A nanobody against ADP-ribosylation/crystallin J1 from Clostridia

Target sequence: MILYRPVGSKELELIKKSNYRRFPPRLAEQPIFYPVLNEQYATEIASSWNVKYNEDHRGYVTKFEVDDQYCGQFEVHQVGGPHHKELWVPAEKLDEFNEHIIGEIHIISEFSDR

Starting nanobody sequence: EVQLVESGGGLVQPGGSLTLSCAASGFTFSLFVMAWYRQAPGKKRELVAGVTSDGSTNYMDSVKGRFTISRDNAKNSVYLQMNSLRAEDTAVYYCAARFPLSLDHDYWGQGTLVTVSS

Predicted starting complex, target first:
């Protein structure tokens, strides 16, 4: 299953430190990890919200593959328009989720306000 | 300023019912995903039920058929009707709001305690 995730620079640095293999653990106030199902949704977040509100005004889109059988346990949630589809992965399952990433996490886009 | 204020928690016997309410202010309520989470002592906070801006709902398996989430966009409020309560439903219940285009930025209420005990 091909998934996407918009990230800021801090999350991206931690992904790089993992040799592009793992997303970092959730903060205590972040009980859900949100991968998204399409590039358009990830791009909207990275190019608008992350550029506007992140401290360094940068946003990135990541693309990665997860084992289909493993991903089947997570329901798809539409949280807005038809392309606003995401999975809700409990934070306590993120270490297991990372083990089911096939290959590397790729950075496919970068955005900034200059 | 974003504010989420929960109410309706209390002590109830097994098999009883409660309705939780969350009053929201400081944001465009109709654009947000609203949710109820709960946290029992020594456990992590877990999603109980969510309702999207278009009215679609989601429930954790253990509460399906017993709990109902609803929203009233005119009153900027979200509700959790809890029926057939069990001891394992004992927790602090939190209202949460998330703007989909922020992805990871949840706003949280202070929580309301629900105790299910004989």
């Amino acid at each position: 299953m091909i998934l996407y995730r918009p990230v800021g620079s801090k999350e991206l640095e931690l992904i790089k430190k993992s040799n592009y293999r793992r997303f970092p653990p959730r903060l205590a106030e972040q009980p859900i990890f949100y991968p998204v199902l399409n590039e358009q949704y990830a791009t909207e977040i990275a190019s608008s919200w992350n550029v506007k509100y992140n401290e360094d005004h940068r946003g990135y889109v990541t693309k990665f593959e997860v084992d289909d059988q493993y991903c089947g346990q997570f329901e798809v949630h539409q949280v807005g328009g038809p392309h606003h589809k995401e999975l809700w992965v409990p934070a306590e399952k993120l270490d297991e989720f990372n083990e089911h990433i096939i290959g590397e996490i790729h950075i496919i886009s970068e955005f900034s306000d200059r | 300023e974003v504010q989420l204020v929960e109410s309706g928690g209390g002590l109830v016997q097994p098999g009883g019912s409660l309705t939780l309410s969350c009053a929201a202010s400081g944001f465009t309520f109709s654009l947000f995903v609203m949710a109820w989470y709960r946290q029992a002592p020594g456990k992590k906070r877990e999603l109980v039920a969510g309702v999207t801006s278009d009215g679609s709902t989601n429930y954790m398996d253990s509460v399906k058929g017993r709990f109902t989430i609803s929203r009233d966009n005119a009153k900027n409020s979200v509700y959790l009707q809890m029926n057939s309560l069990r001891a394992e439903d004992t927790a602090v219940y939190y209202c949460a709001a998330r703007f989909p285009l922020s992805l990871d930025h949840d706003y949280w209420g202070q929580g309301t305690l629900v105790t299910v005990s004989s």

The site on ADP-ribosylation/crystallin J1 has two main parts. The binder's CDR3 lies against the target's helical residues Y41, I45 and W49, and reaches P6, Y34 and the charged R5, R26 and E86. CDR2 meets the target loop running from E75 to G80, while the binder's framework covers target P31, I32 and W88. Numbering is sequential along each chain and follows no antibody scheme. All structures and changes in binding described here are computed predictions, not measurements.

Design 1. Against the starting design, the binder's L101S variant is predicted to lose heavily on affinity. L101 sits in CDR3 and rests against target Y41. The variant cannot be placed reliably on the target, so its contacts are unknown, but a small polar serine probably cannot replace leucine's hydrophobic cover of that ring. L101 stays.

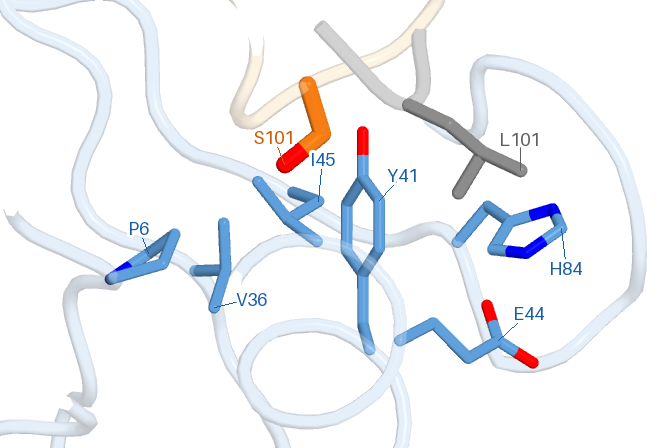
L101S, overlaid on the earlier design's pose, with the old side chain gray, the new one orange and target residues including Y41, E44 and I45 blue. Dashes in these pictures mark polar contacts in a single prediction; some don't hold up in repeat predictions, and the text doesn't count them.

Design 2. The expectation is that R98L greatly weakens binding relative to the start. In CDR3, R98 forms a salt bridge with target E86, and both lies against and hydrogen-bonds to target Y34. No dependable complex emerges for the variant. Leucine can make neither polar interaction, which is the likely cost, and the change is dropped.

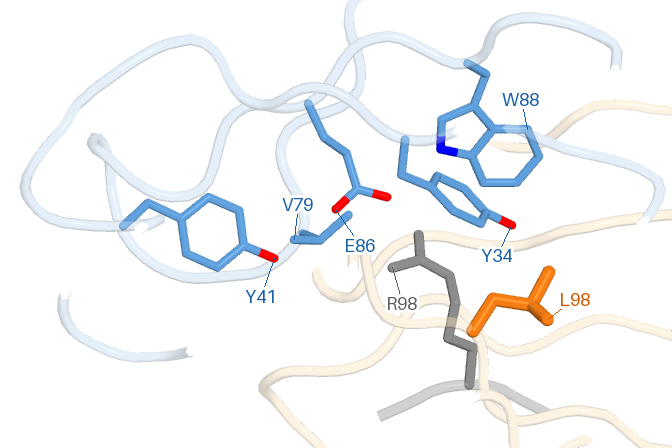
R98L with target Y34, E86 and W88.

Design 3. Following S53T and L103Y, predicted affinity falls far below that of the start. S53 in CDR2 only grazes target V79 and G80, whereas L103 in CDR3 nestles among target P6, Y34 and I45. Tyrosine may be too large for that space, but the variant's placement is uncertain and this design cannot separate the changes. Neither is kept.

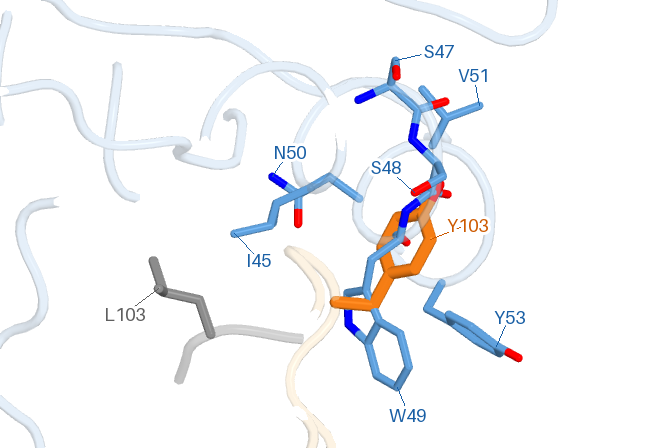
L103Y, overlaid on the earlier design's pose, with target residues including I45, W49 and Y53.

Design 4. If the starting binder acquires H105W, the complex is expected to be much less stable. H105 in CDR3 leans on target W49. Tryptophan offers more aromatic surface, but its double ring also needs more room. With no trustworthy pose for the variant, poor fit is only a possible explanation. H105 is retained.

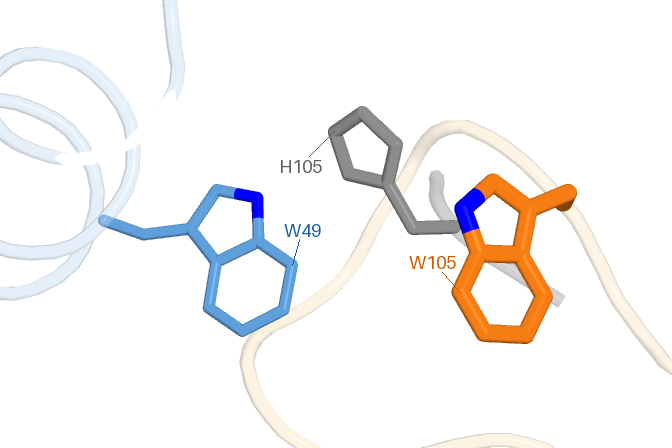
H105W beside target W49.

Design 5. Versus the start, the S53H variant is predicted to be by far the weaker binder. The serine makes only glancing contact with target V79 and G80, and the position of the histidine is unresolved. A ring may crowd the target loop here, since light contact does not necessarily mean spare room. The serine stays.

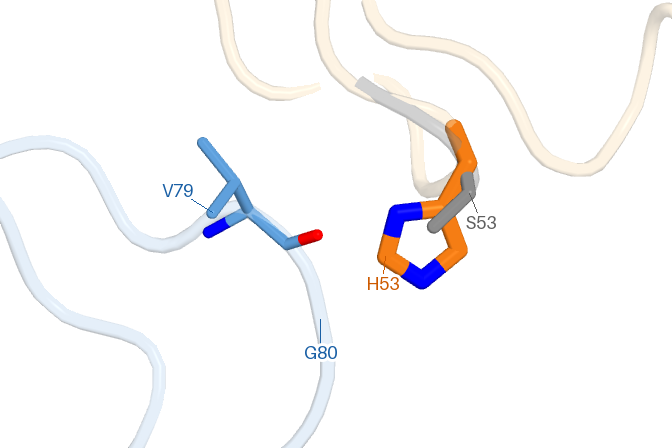
S53H with target V79 and G80.

Design 6. After R98L and L101H, the binder shows a large computed loss in affinity relative to the start. The pair removes the arginine that engages target Y34 and E86 and the leucine that covers target Y41, and no reliable pose results. R98L is already costly alone, so little can be concluded about histidine at 101. Both are discarded.

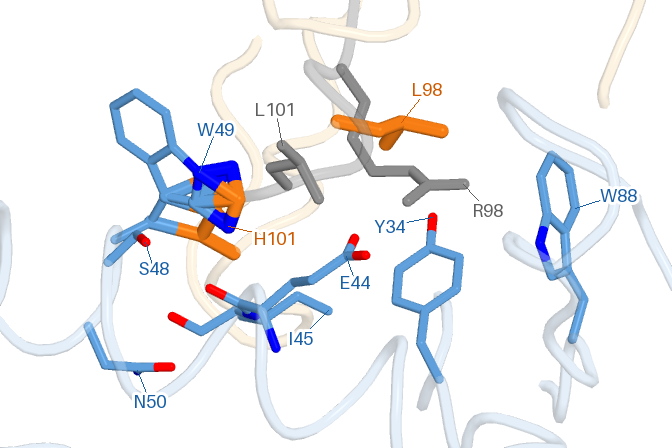
R98L and L101H with target residues including Y34, E44, I45 and W49.

Design 7. Against the start, the variant with T52S and H105M loses by a wide margin on predicted affinity. T52 in CDR2 contacts target Q78 and V79, and binder H105 meets target W49. Losing threonine's methyl group or histidine's ring could loosen either contact, but the changes come together and the new pose is too uncertain to interpret. Neither goes forward.

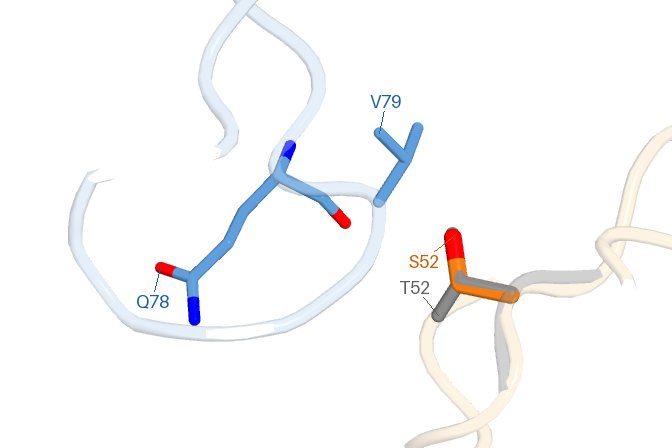
T52S, overlaid on the earlier design's pose, with target Q78 and V79.

Design 8. The prediction is that L101S with S102N binds much more weakly than the start. The original CDR3 neighbours touch target Y41 and W49 respectively; where their replacements sit is unclear. L101S carries a large penalty by itself, so this says little about asparagine except that it does not rescue the design. The start remains the best design so far.

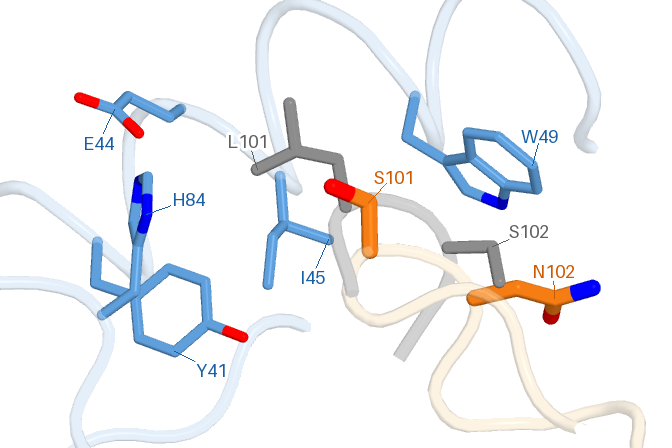
L101S and S102N with target Y41, E44, I45 and W49.

Design 9. Modelled affinity following D54V, with the start as reference, increases greatly. The CDR2 aspartate hardly reaches target Q78, whereas valine settles against it. A small hydrophobic side chain plausibly suits the methylene groups of that glutamine better than a carboxylate, which is costly to withdraw from water. The V54 variant becomes the best design so far.

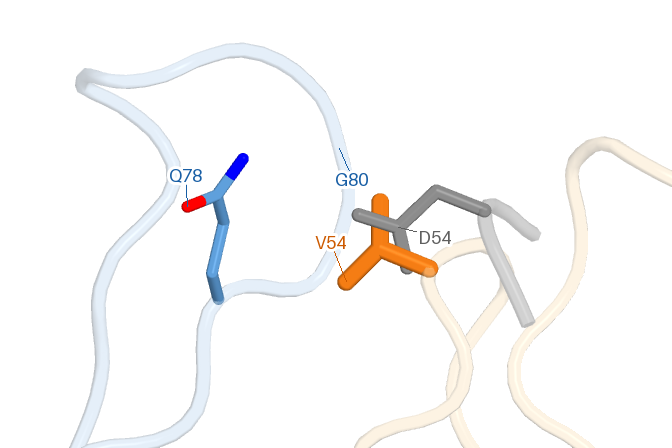
D54V with target Q78 and G80.

Design 10. With L101S and L103P added to the V54 design, the complex is predicted to be far less stable. Beforehand, L101 contacts target Y41 and E44, and L103 contacts target P6, Y34 and I45. The variant has no well-defined placement. Removing both leucines probably strips away much of CDR3's hydrophobic contact, although proline's share is not isolated. Both leucines stay.

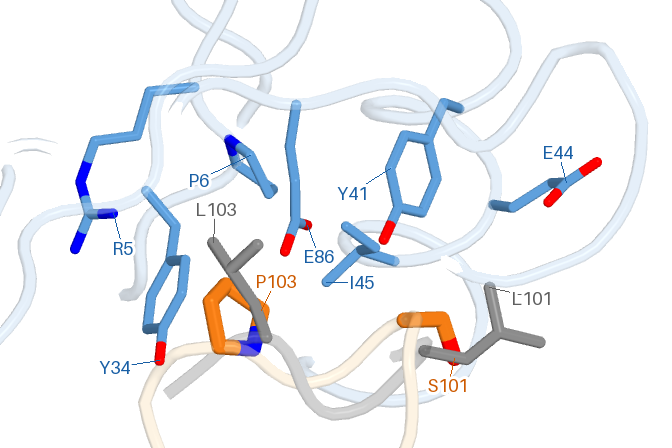
L101S and L103P with target P6, Y34, Y41 and I45.

Design 11. Versus the best design so far, the variant with L103Y alone is expected to be much the weaker binder. Tyrosine keeps leucine's contacts with target P6, Y34 and I45, adds R5 and V36, and hydrogen-bonds to R5 and the backbone of Y34. These extra contacts do not explain the loss. Crowding, or the cost of burying a hydroxyl, may outweigh them. L103 is kept.

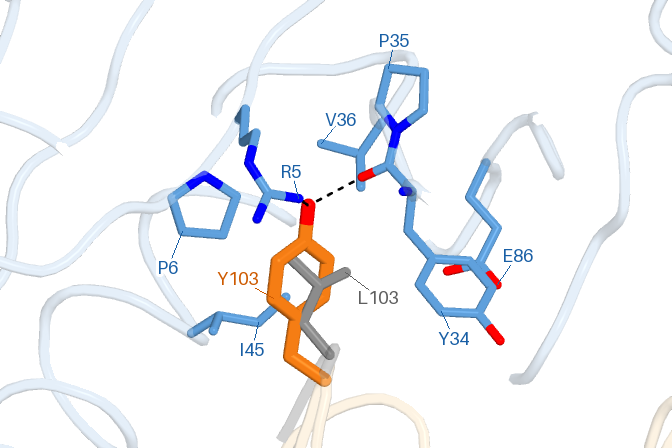
L103Y among target R5, P6, Y34, V36 and I45.

Design 12. After L101R, the binder shows a steep drop in predicted affinity from the best design so far. Arginine forms a salt bridge with target E44 and touches I45, but gives up leucine's contact with target Y41. Taken with L101S, this suggests that hydrophobic cover of Y41 is worth more than an ion pair at this position. The change is set aside.

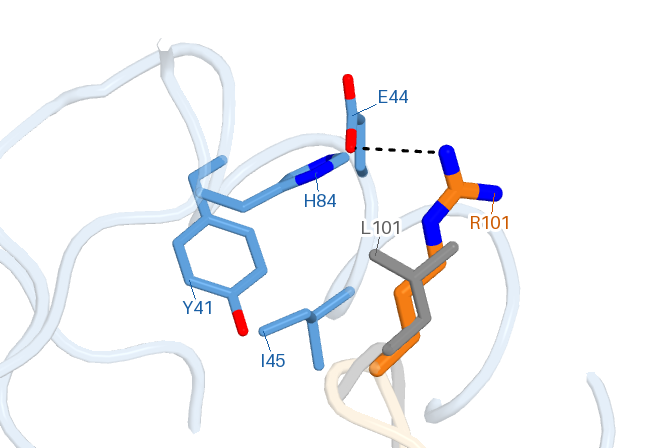
L101R with target Y41, E44 and I45.

Design 13. Against the best design so far, the variant with V54D and L103P loses heavily on computed affinity. The restored aspartate has no lasting contact with the target, and binder T52 loses both its packing and its backbone hydrogen bond with target Q78. Proline still meets target Y34 and I45 but no longer reaches P6. Both CDR2 and CDR3 give up contacts, so either change may contribute, and neither is kept.

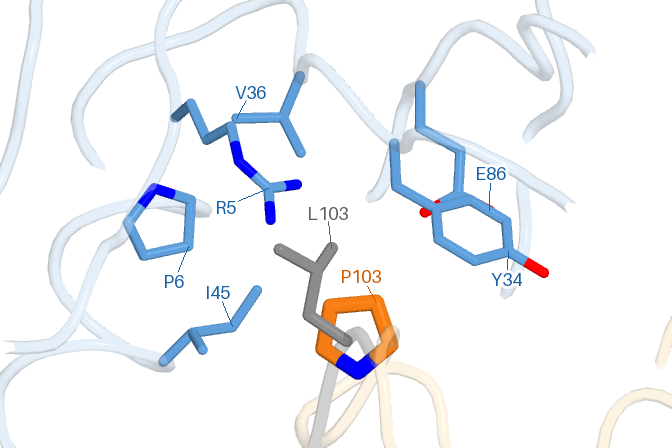
L103P with target P6, Y34 and I45.

Design 14. The expectation is that S102K weakens binding relative to the best design so far. Lysine lies against target W49 as serine does, while binder L101 gains contact with W49 and binder D104 with target Q30. The contacts do not account for the decline. One possibility is that a positive charge is unwelcome in a stretch of CDR3 that approaches target R5 and R26. Lysine is not carried forward.

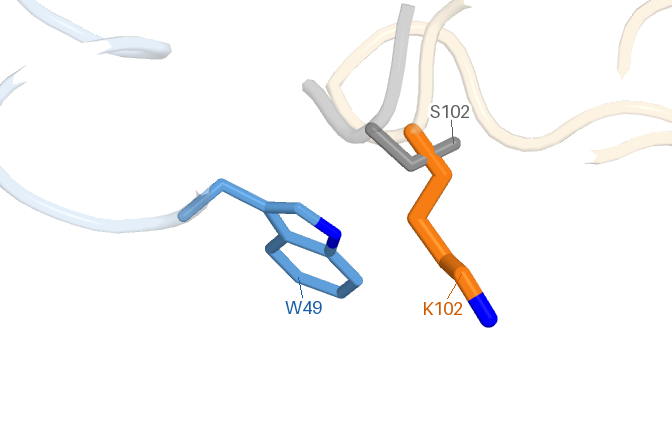
S102K beside target W49.

Design 15. Following N58H and F99Y, predicted affinity rises above that of the best design so far. In CDR2, histidine keeps asparagine's contacts with target H77 and W88 and hydrogen-bonds to E75, though that bond comes and goes across designs with either residue. In CDR3, tyrosine rests on target W49 as phenylalanine does. The histidine ring may fit its aromatic neighbours better, but neither change is tested alone. Both are carried forward.

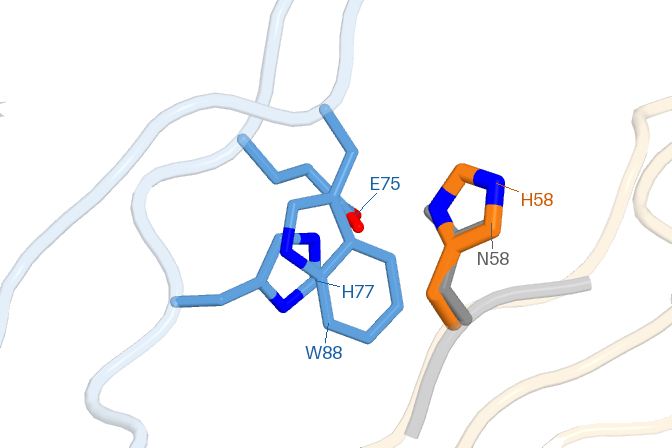
N58H with target E75, H77 and W88.

Design 16. Once the best design so far acquires S102D, the complex is modelled as more stable. Aspartate maintains the contact with target W49. Nearby, binder L101 gains target I45 and W49, and the backbone of binder L103 hydrogen-bonds to target R26. Given lysine's opposite effect, negative charge may suit the approach to the target's arginines, or aspartate may favor a better loop shape. D102 is adopted.

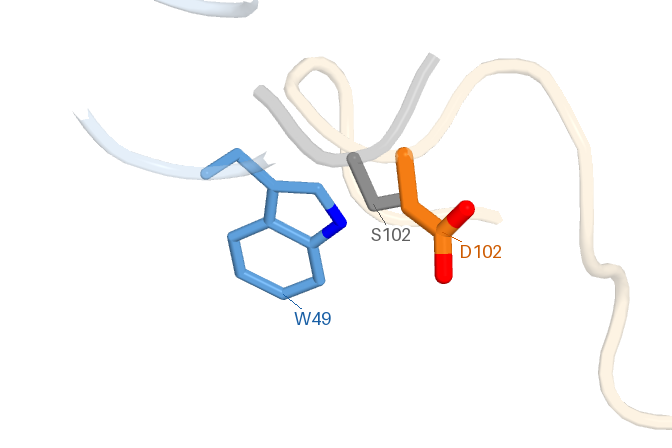
S102D beside target W49.

Design 17. Versus the best design so far, the variant with G50V and H58I is predicted to be a far weaker binder. In CDR2, valine presses on target W88, which glycine only brushes, and isoleucine retains histidine's contacts with target H77 and W88. However, binder V33 parts from W88, binder L47 parts from target I32, and binder T52 loses its hydrogen bond to the Q78 backbone. The branched side chains may wedge this face away from the target, though their separate effects are unknown. Neither is kept.

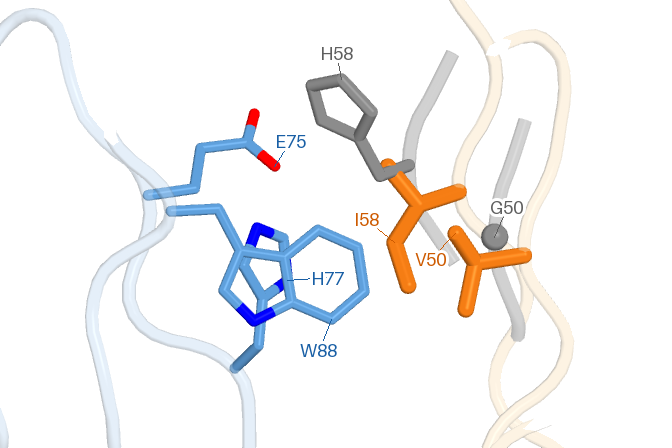
G50V and H58I with target E75, H77 and W88.

The best design overall is design 16, which carries D54V, N58H, F99Y and S102D. It is predicted to bind far better than the start, and its interface is modelled with confidence.

Final nanobody sequence: EVQLVESGGGLVQPGGSLTLSCAASGFTFSLFVMAWYRQAPGKKRELVAGVTSVGSTHYMDSVKGRFTISRDNAKNSVYLQMNSLRAEDTAVYYCAARYPLDLDHDYWGQGTLVTVSS

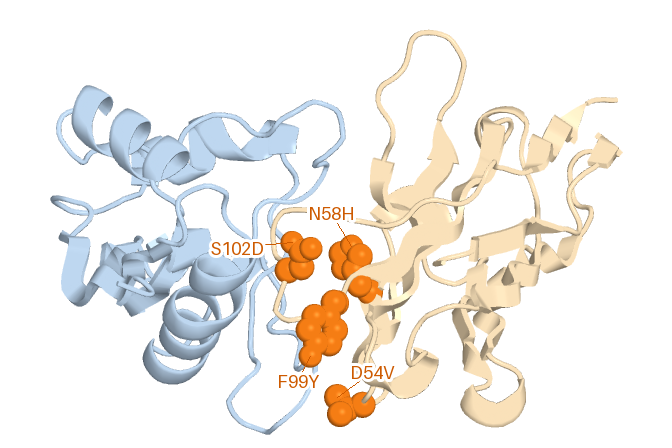
The whole final complex, with the target pale blue, the binder pale orange and the side chains that differ from the start as orange spheres.

The predictions favor a CDR3 that combines aliphatic packing with well-placed charges. Leucine suits binder position 101, over target Y41 and its helix, and position 103, among target P6, Y34 and I45. Arginine suits position 98, where it engages target Y34 and E86. At 102, beside target W49, aspartate is preferred to serine, and serine to lysine. Binder D104 pairs with target R5 and R26, and the backbone of binder P100 hydrogen-bonds to target Y41, although neither position is varied here.

In CDR2, the predictions favor a small hydrophobic valine at 54 against target Q78, alongside compact residues at 52 and 53, where threonine and serine hydrogen-bond to the target loop's backbone in the final model. Binder H58, against target H77 and W88, and Y99, against target W49, are supported only as a pair.

The predictions argue against serine or arginine at 101, leucine at 98, lysine at 102, and bulkier ring-bearing side chains at 53, 103 or 105. They also disfavor G50V with H58I, and T52S with H105M. An added salt bridge or hydrogen bond is no assurance of better predicted binding here: the favored changes preserve the leucine packing of CDR3 and keep CDR2 seated on the target's Q78 loop.